# Nanobody variants against a Stenotrophomonas SecDF P1 head subdomain-containing protein

The target was a SecDF P1 head subdomain-containing protein from Stenotrophomonas.

Target sequence: MRGYLLVVMMLTCAALAGCAETRQAVGLSAEPAGAPPLAQARILMREVDETGNPHSTPLKNRDGTPLLLKEPPLVTTADVALVALVMDATGKPMLQVQMTDAAAPRLLAATQARIGRRVAFSVGDRVLTVATIRGPFGASMQVAGLEDAGDAQRMYTEITGKAL

Starting nanobody, numbered sequentially along the chain: QWQLVESGGGLVQAGGSLRLSCTASGRPLSTYNVGWYRQTAGNEREWVAYIFVSGRALYADSVKGRFTISRDNAKNTVYLQMNSLKPEDTAVYYCAAYNLGPPYHSDSEIYDSWGQGTPVTVSS

Backbone model:
Amino acid sequence: MRGYLLVVMMLTCAALAGCAETRQAVGLSAEPAGAPPLAQARILMREVDETGNPHSTPLKNRDGTPLLLKEPPLVTTADVALVALVMDATGKPMLQVQMTDAAAPRLLAATQARIGRRVAFSVGDRVLTVATIRGPFGASMQVAGLEDAGDAQRMYTEITGKAL
Amino acid sequence: QWQLVESGGGLVQAGGSLRLSCTASGRPLSTYNVGWYRQTAGNEREWVAYIFVSGRALYADSVKGRFTISRDNAKNTVYLQMNSLKPEDTAVYYCAAYNLGPPYHSDSEIYDSWGQGTPVTVSS
Repeated sequence: MRGYLLVVMMLTCAALAGCAETRQAVGLSAEPAGAPPLAQARILMREVDETGNPHSTPLKNRDGTPLLLKEPPLVTTADVALVALVMDATGKPMLQVQMTDAAAPRLLAATQARIGRRVAFSVGDRVLTVATIRGPFGASMQVAGLEDAGDAQRMYTEITGKAL
Repeated sequence: QWQLVESGGGLVQAGGSLRLSCTASGRPLSTYNVGWYRQTAGNEREWVAYIFVSGRALYADSVKGRFTISRDNAKNTVYLQMNSLKPEDTAVYYCAAYNLGPPYHSDSEIYDSWGQGTPVTVSS
């Protein structure tokens, strides 16, 4: 298995480990519940502009400081097949983002060309996380930046239109 | 040895102007992105303005149109021109230098240098 985003954006294989065991808590199931994103969710992943190029788009991070983000995005909502909530090893919630079959090879090539560069993952105007690409990925990623279970539920509902 | 020194703070009436300076010794600021931040007692440090090595400048919404950040590489100095000052601009102002774009909030310790701060008081 190759194609990692360091720490919080690593490629993971979400195996279909059996569809019958859905009664467990989020992060304890063999397969997390996932849903396609709504088009209005405005999912983006963009490379960070470190030098202030005039065409880069500002987007505020949590403390109000703008990141400059390169266009065009590496990922848009149309590239995403499913979004699910998962837990990291410490019990913190993350988004599991699975790419479409059409987008996965393109993202793999794009991330391989950008090892060592920073990317920002955002939903609407909210930057969820900024991370350095430590290895290539294309099929899926895990996105940190959710504060707690309530924040995770609100973000999941914003993206998918569904309750957990 | 690498140091940033803020200066130019003071007491000013509302509607007035001040120019803050951030001067470096030991390294050329020309290769750094530079931010201005401000802090009131008991609160987190708030971003105010940022200037990239390219010269592109960005501003917090609360100061846009009133403050201007600029760079004078020959003097190894970044300026914050503050016009139309309001009592809510009262704070200690800090500059910080970083050789990448603005940090994500959790990356605050990756700044290469911070200044000591210069206090600004805007009276009503």

All structures and outcomes here came from computational prediction, and none was measured in an experiment.

## 1. Y104→V

The first mutant replaced the aromatic Y104 in the nanobody's CDR3 with a small, branched valine. The starting design had no reliable pose, so the tyrosine's partners were unknown. The mutant underperformed in silico and was dropped. Its own placement was also uncertain, leaving no structural explanation.

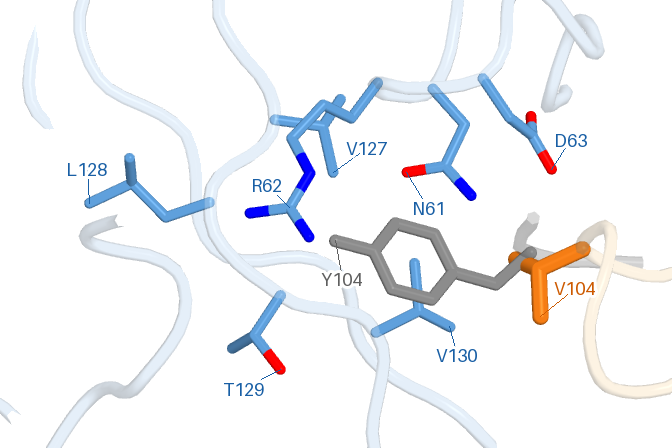
Y104→V, with the old side chain in gray, the new one in orange, and target residues including R62, L128 and V130 in blue. Each close-up shows one of several predicted models, with close polar atoms joined by dashes; only those that persist from model to model count as bonds in the text.

## 2. H105→L

The neighbouring CDR3 residue, H105, likewise without assignable contacts, became leucine. This change was predicted to diminish binding, and the starting design remained the parent sequence. Again the model settled on no trustworthy pose from which to read a cause.

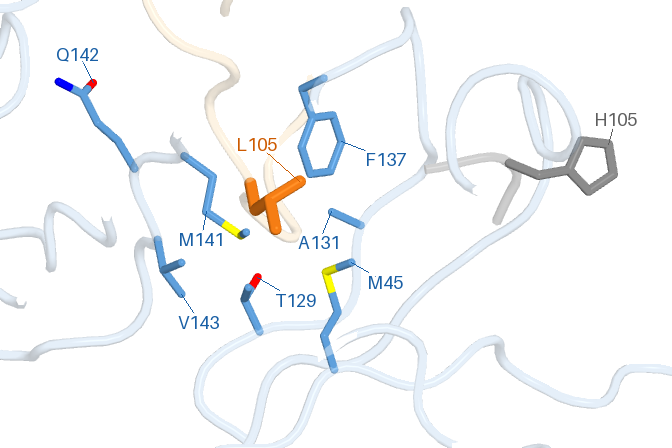
H105→L, with the old binder laid onto the new pose near target M45, F137 and M141.

## 3. Y98→K

Y98→K put a flexible, positive side chain near the start of CDR3, in place of a tyrosine whose contacts were undefined. The mutant was predicted to bind better and became the parent sequence. A credible pose emerged, with K98 forming a salt bridge to target E50 while lying near the positive target R118. The attraction to E50 plausibly outweighed that repulsion.

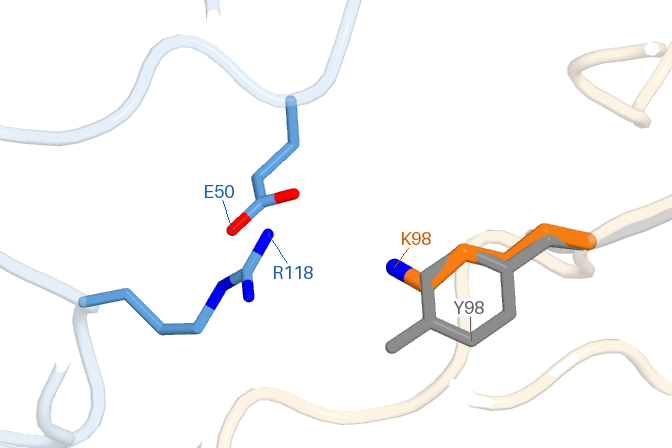
Y98→K beside target E50 and R118.

## 4. L58→F and S106→G

This mutant combined L58→F in CDR2 with S106→G in CDR3. The leucine had rested against target P66 and L68, whereas the serine had no consistent partner. The pair was predicted to be beneficial, and both changes were carried forward.

F58 kept the leucine's contacts and also reached target P58, while the G106 backbone hydrogen-bonded to target R118. Elsewhere, binder W47 and F52 settled against target T65 and P66, respectively, and binder D107 formed a salt bridge with target R134, although binder V53 left target T51. Aromatic rings pack well against prolines, and glycine frees the backbone, so either change could have been responsible.

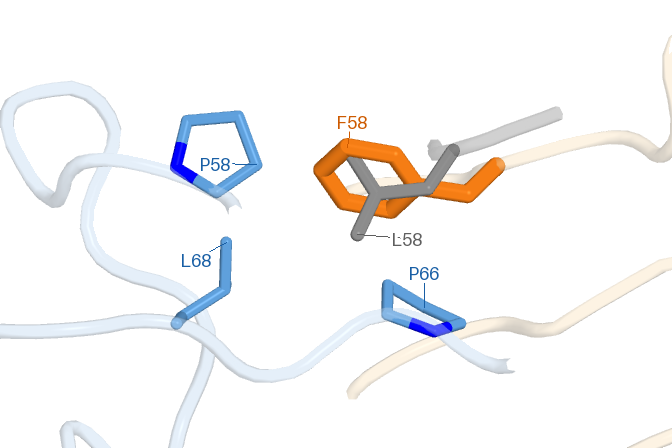
L58→F with target P58, P66 and L68.

## 5. H105→L

H105→L was made in the new parent sequence, where the CDR3 histidine only grazed target T132. It was predicted to be strongly deleterious and was discarded. Leucine made the same faint contact, so the interface did not explain the loss. The histidine may have mattered to the shape of the loop.

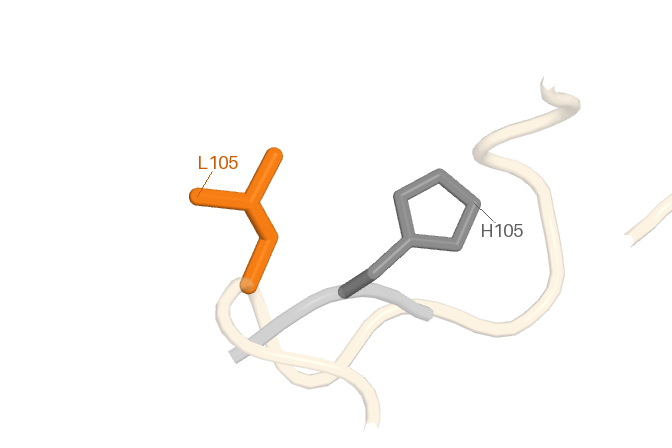
H105→L, with no target residue near enough to be drawn.

## 6. L100→A

L100 in CDR3, which had packed against target E50, was trimmed to alanine. The change was predicted to boost binding greatly and joined the parent sequence.

A100 only brushed target E50 and T51, but binder Y104 now lay against E50 and binder V53 regained T51. Binder P103 lost target G116, and the bridge from binder D107 to target R134 disappeared. Removing a bulky hydrophobic group beside the glutamate probably let the surrounding residues fit more closely around this target loop.

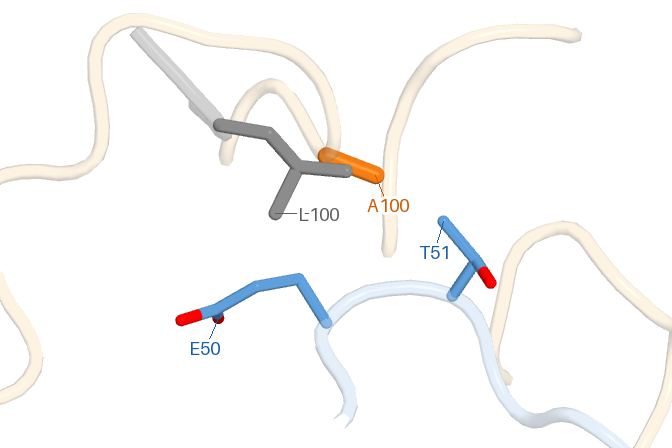
L100→A next to target E50 and T51.

## 7. H105→L and G106→D

Adjacent CDR3 positions were altered together by H105→L and G106→D. H105 had lightly touched target R118 and T132, and the G106 backbone was by now hydrogen-bonded to T132. The mutant was predicted to bind worse, and neither change was kept.

L105 retained the light contacts and D106 also hydrogen-bonded to T132, so little was visibly lost. The leucine's earlier results made it a suspect, but the aspartate's effect could not be separated.

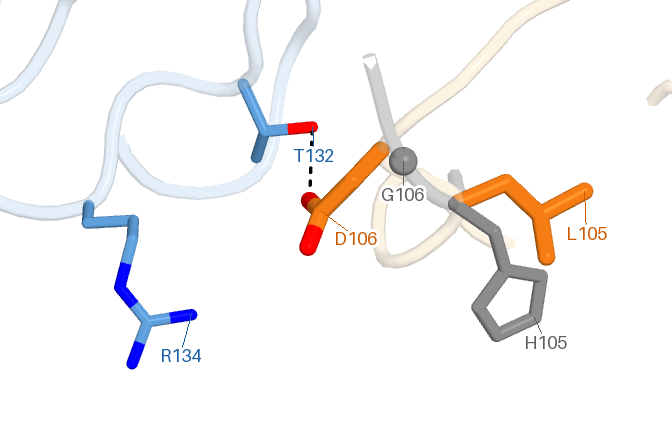
G106→D and H105→L with target T132 and R134.

## 8. K98→W

K98 in CDR3 was exchanged for tryptophan. In this parent sequence the lysine still lay near target R118 but no longer showed its salt bridge to target E50. The mutant underperformed by a wide margin in silico, so lysine stayed.

W98 made only glancing contact with E50, and binder Y50 gained packing against target T65. Relieving the like-charge pairing was evidently not enough. The rigid indole may have fitted poorly, or positive charge near E50 may still have been useful.

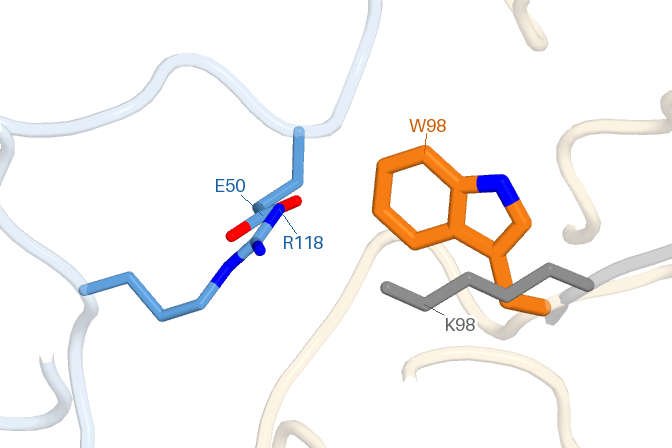
K98→W with target E50 and R118.

## 9. G106→R

G106→R introduced a long, charged side chain where the CDR3 backbone had hydrogen-bonded to target T132. The change was predicted to be neutral, and the parent sequence was retained. R106 lost that bond and merely skimmed target R118 and T132, suggesting that neither glycine nor its hydrogen bond was essential here.

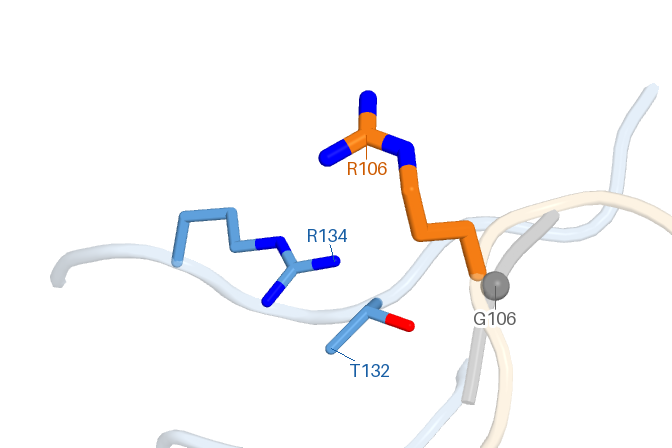
G106→R near target T132 and R134.

## 10. R56→V

In CDR2, R56 was shortened to valine. The arginine had stretched along target G52, P54 and L68 and hydrogen-bonded to the backbone of target N53 and S56. The change was predicted to be damaging and was not adopted.

V56 reached only P54, although binder Y104 picked up target G116. Valine lacks both arginine's length and its side-chain hydrogen-bond donors, and either deficit could have accounted for the result.

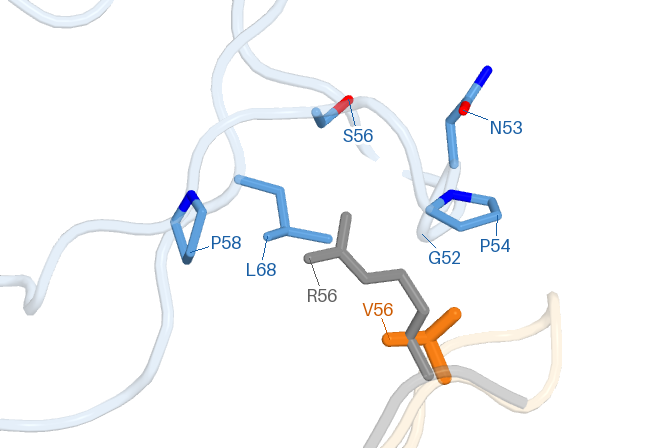
R56→V with target G52, N53, P54, S56, P58 and L68.

## 11. R56→Y

Tyrosine next replaced the same arginine, with its packing on target G52, P54 and L68 and its bonds to the target backbone. This mutant was predicted to bind worse, and R56 remained.

Y56 preserved the packing partners but lost the hydrogen bonds to target N53 and S56. Taken with the valine result, this suggested that bulk was insufficient and that the target loop favored a flexible donor able to reach its backbone carbonyls.

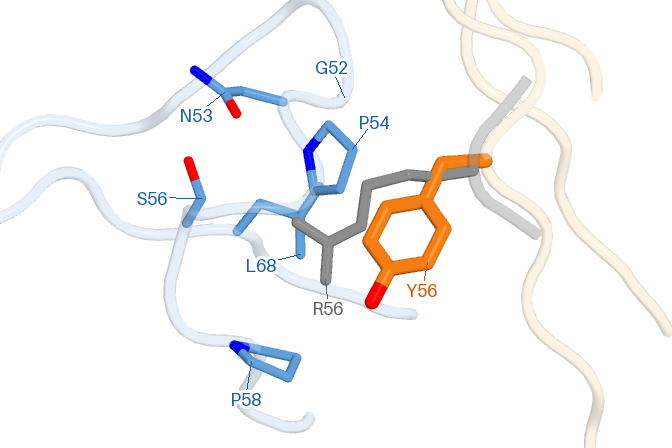
R56→Y with target G52, N53, P54, S56, P58 and L68.

## 12. A100→H and Y104→N

This CDR3 mutant paired A100→H with Y104→N. The alanine had been in marginal contact with target E50 and T51, while the tyrosine lay against target E50, R117 and R118. The combination was predicted to diminish binding sharply and was set aside.

H100 packed against E50 and T51, N104 held no lasting contact, and binder D107 gained a salt bridge to target R62. Losing the aromatic surface was a likely cost, as was restoring bulk at position 100, but their shares could not be distinguished.

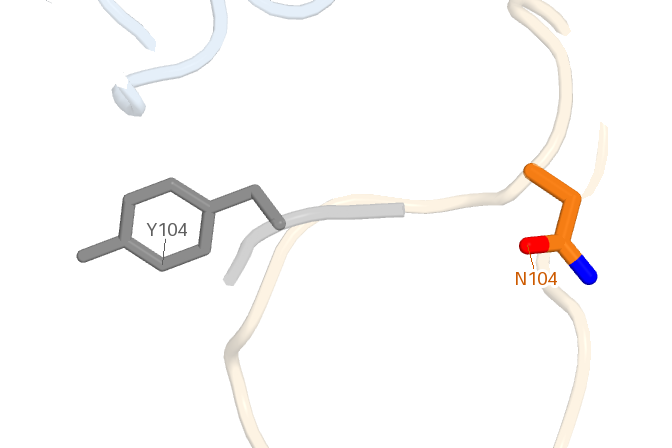
Y104→N, with the old binder laid onto the new pose and no target residue close enough to be drawn.

## 13. D107→L

D107 in CDR3, which had only a fringe contact with target V130, became leucine. The change was predicted to be highly damaging, and the aspartate was kept. L107 found no stable partner on the target. So small a contact loss hardly explained the outcome; perhaps the carboxylate supported the loop's conformation or complemented the target's nearby arginines.

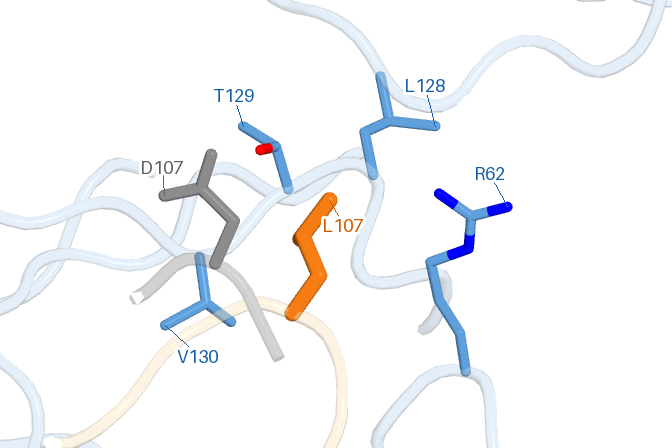
D107→L, with the old binder laid onto the new pose near target R62, L128, T129 and V130.

## 14. F52→Y

F52→Y added a hydroxyl to a CDR2 ring nestled among target E50, T51, G52, P66 and L68. It was predicted to be tolerated, with no clear gain, and the parent sequence stood.

Y52 kept those partners except P66, and the backbone of binder Y104 gained a hydrogen bond to target T132. The ring common to both residues appeared to do most of the work.

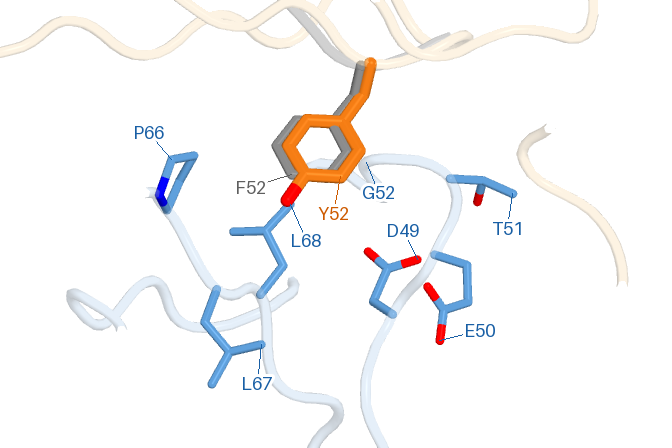
F52→Y among target residues including E50, T51, G52, P66 and L68.

## 15. S54→N and R56→F

S54→N and R56→F were combined in CDR2. S54 had packed against target G52 and hydrogen-bonded to the backbone of target T51 and G52, including a main-chain pairing with T51. R56 had covered target G52, P54 and L68 while bonding to the backbone of target N53 and S56. The mutant was predicted to bind far worse and was rejected.

No dependable pose remained, so new contacts could not be assigned. Disturbing both sets of hydrogen bonds may have released the target loop, though the effect of S54→N alone was unknown.

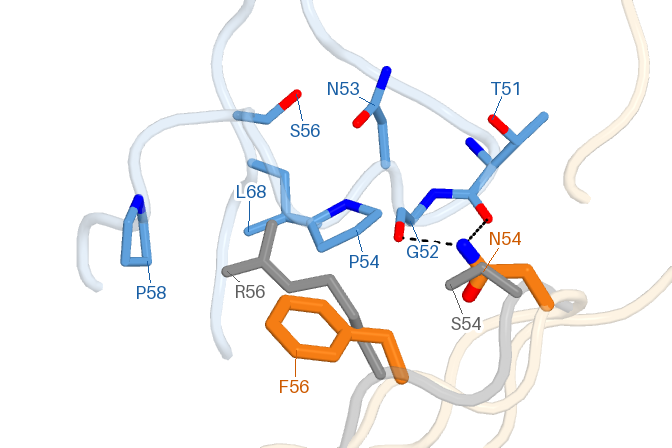
R56→F and S54→N with target residues including T51, G52, N53, P54 and S56.

## What the target wants from a binder

The best design was mutant 6, which carried L58→F, Y98→K, L100→A and S106→G and far outperformed the start in silico.

Its sequence: QWQLVESGGGLVQAGGSLRLSCTASGRPLSTYNVGWYRQTAGNEREWVAYIFVSGRAFYADSVKGRFTISRDNAKNTVYLQMNSLKPEDTAVYYCAAKNAGPPYHGDSEIYDSWGQGTPVTVSS

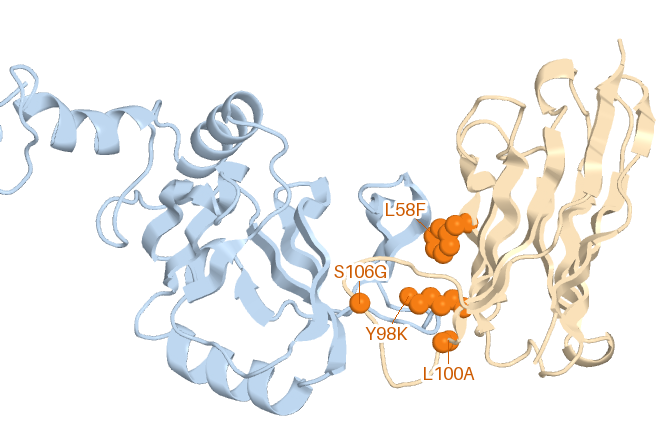
The whole final complex, with the target in pale blue, the binder in pale orange and the side chains that differ from the start as orange spheres.

The predictions favored a binder whose CDR2 gripped the target loop from E50 to S56. Binder S54 and R56 supplied hydrogen bonds to its backbone, helped by N33 in CDR1, while V53 packed against target T51. The adjoining target patch of P58, P66 and L68 suited aromatic rings, here binder Y50, F52 and F58, with tyrosine also acceptable at 52. From the framework, W47 covered target G64 to P66, and D61 paired with target K60.

In CDR3, the predictions favored lysine at 98 and a small residue at 100. The best design also laid an aromatic Y104 across target E50, R117 and R118, and paired an acidic E109 with R118. Binder H105 and D107 were worth keeping despite their sparse contacts, whereas position 106 accepted glycine or arginine.

The modelled results argued against large aromatics at binder position 98, bulk at 100, smaller side chains at 104, leucine at 105 or 107, and replacements of R56 that gave up its hydrogen bonds to the target backbone.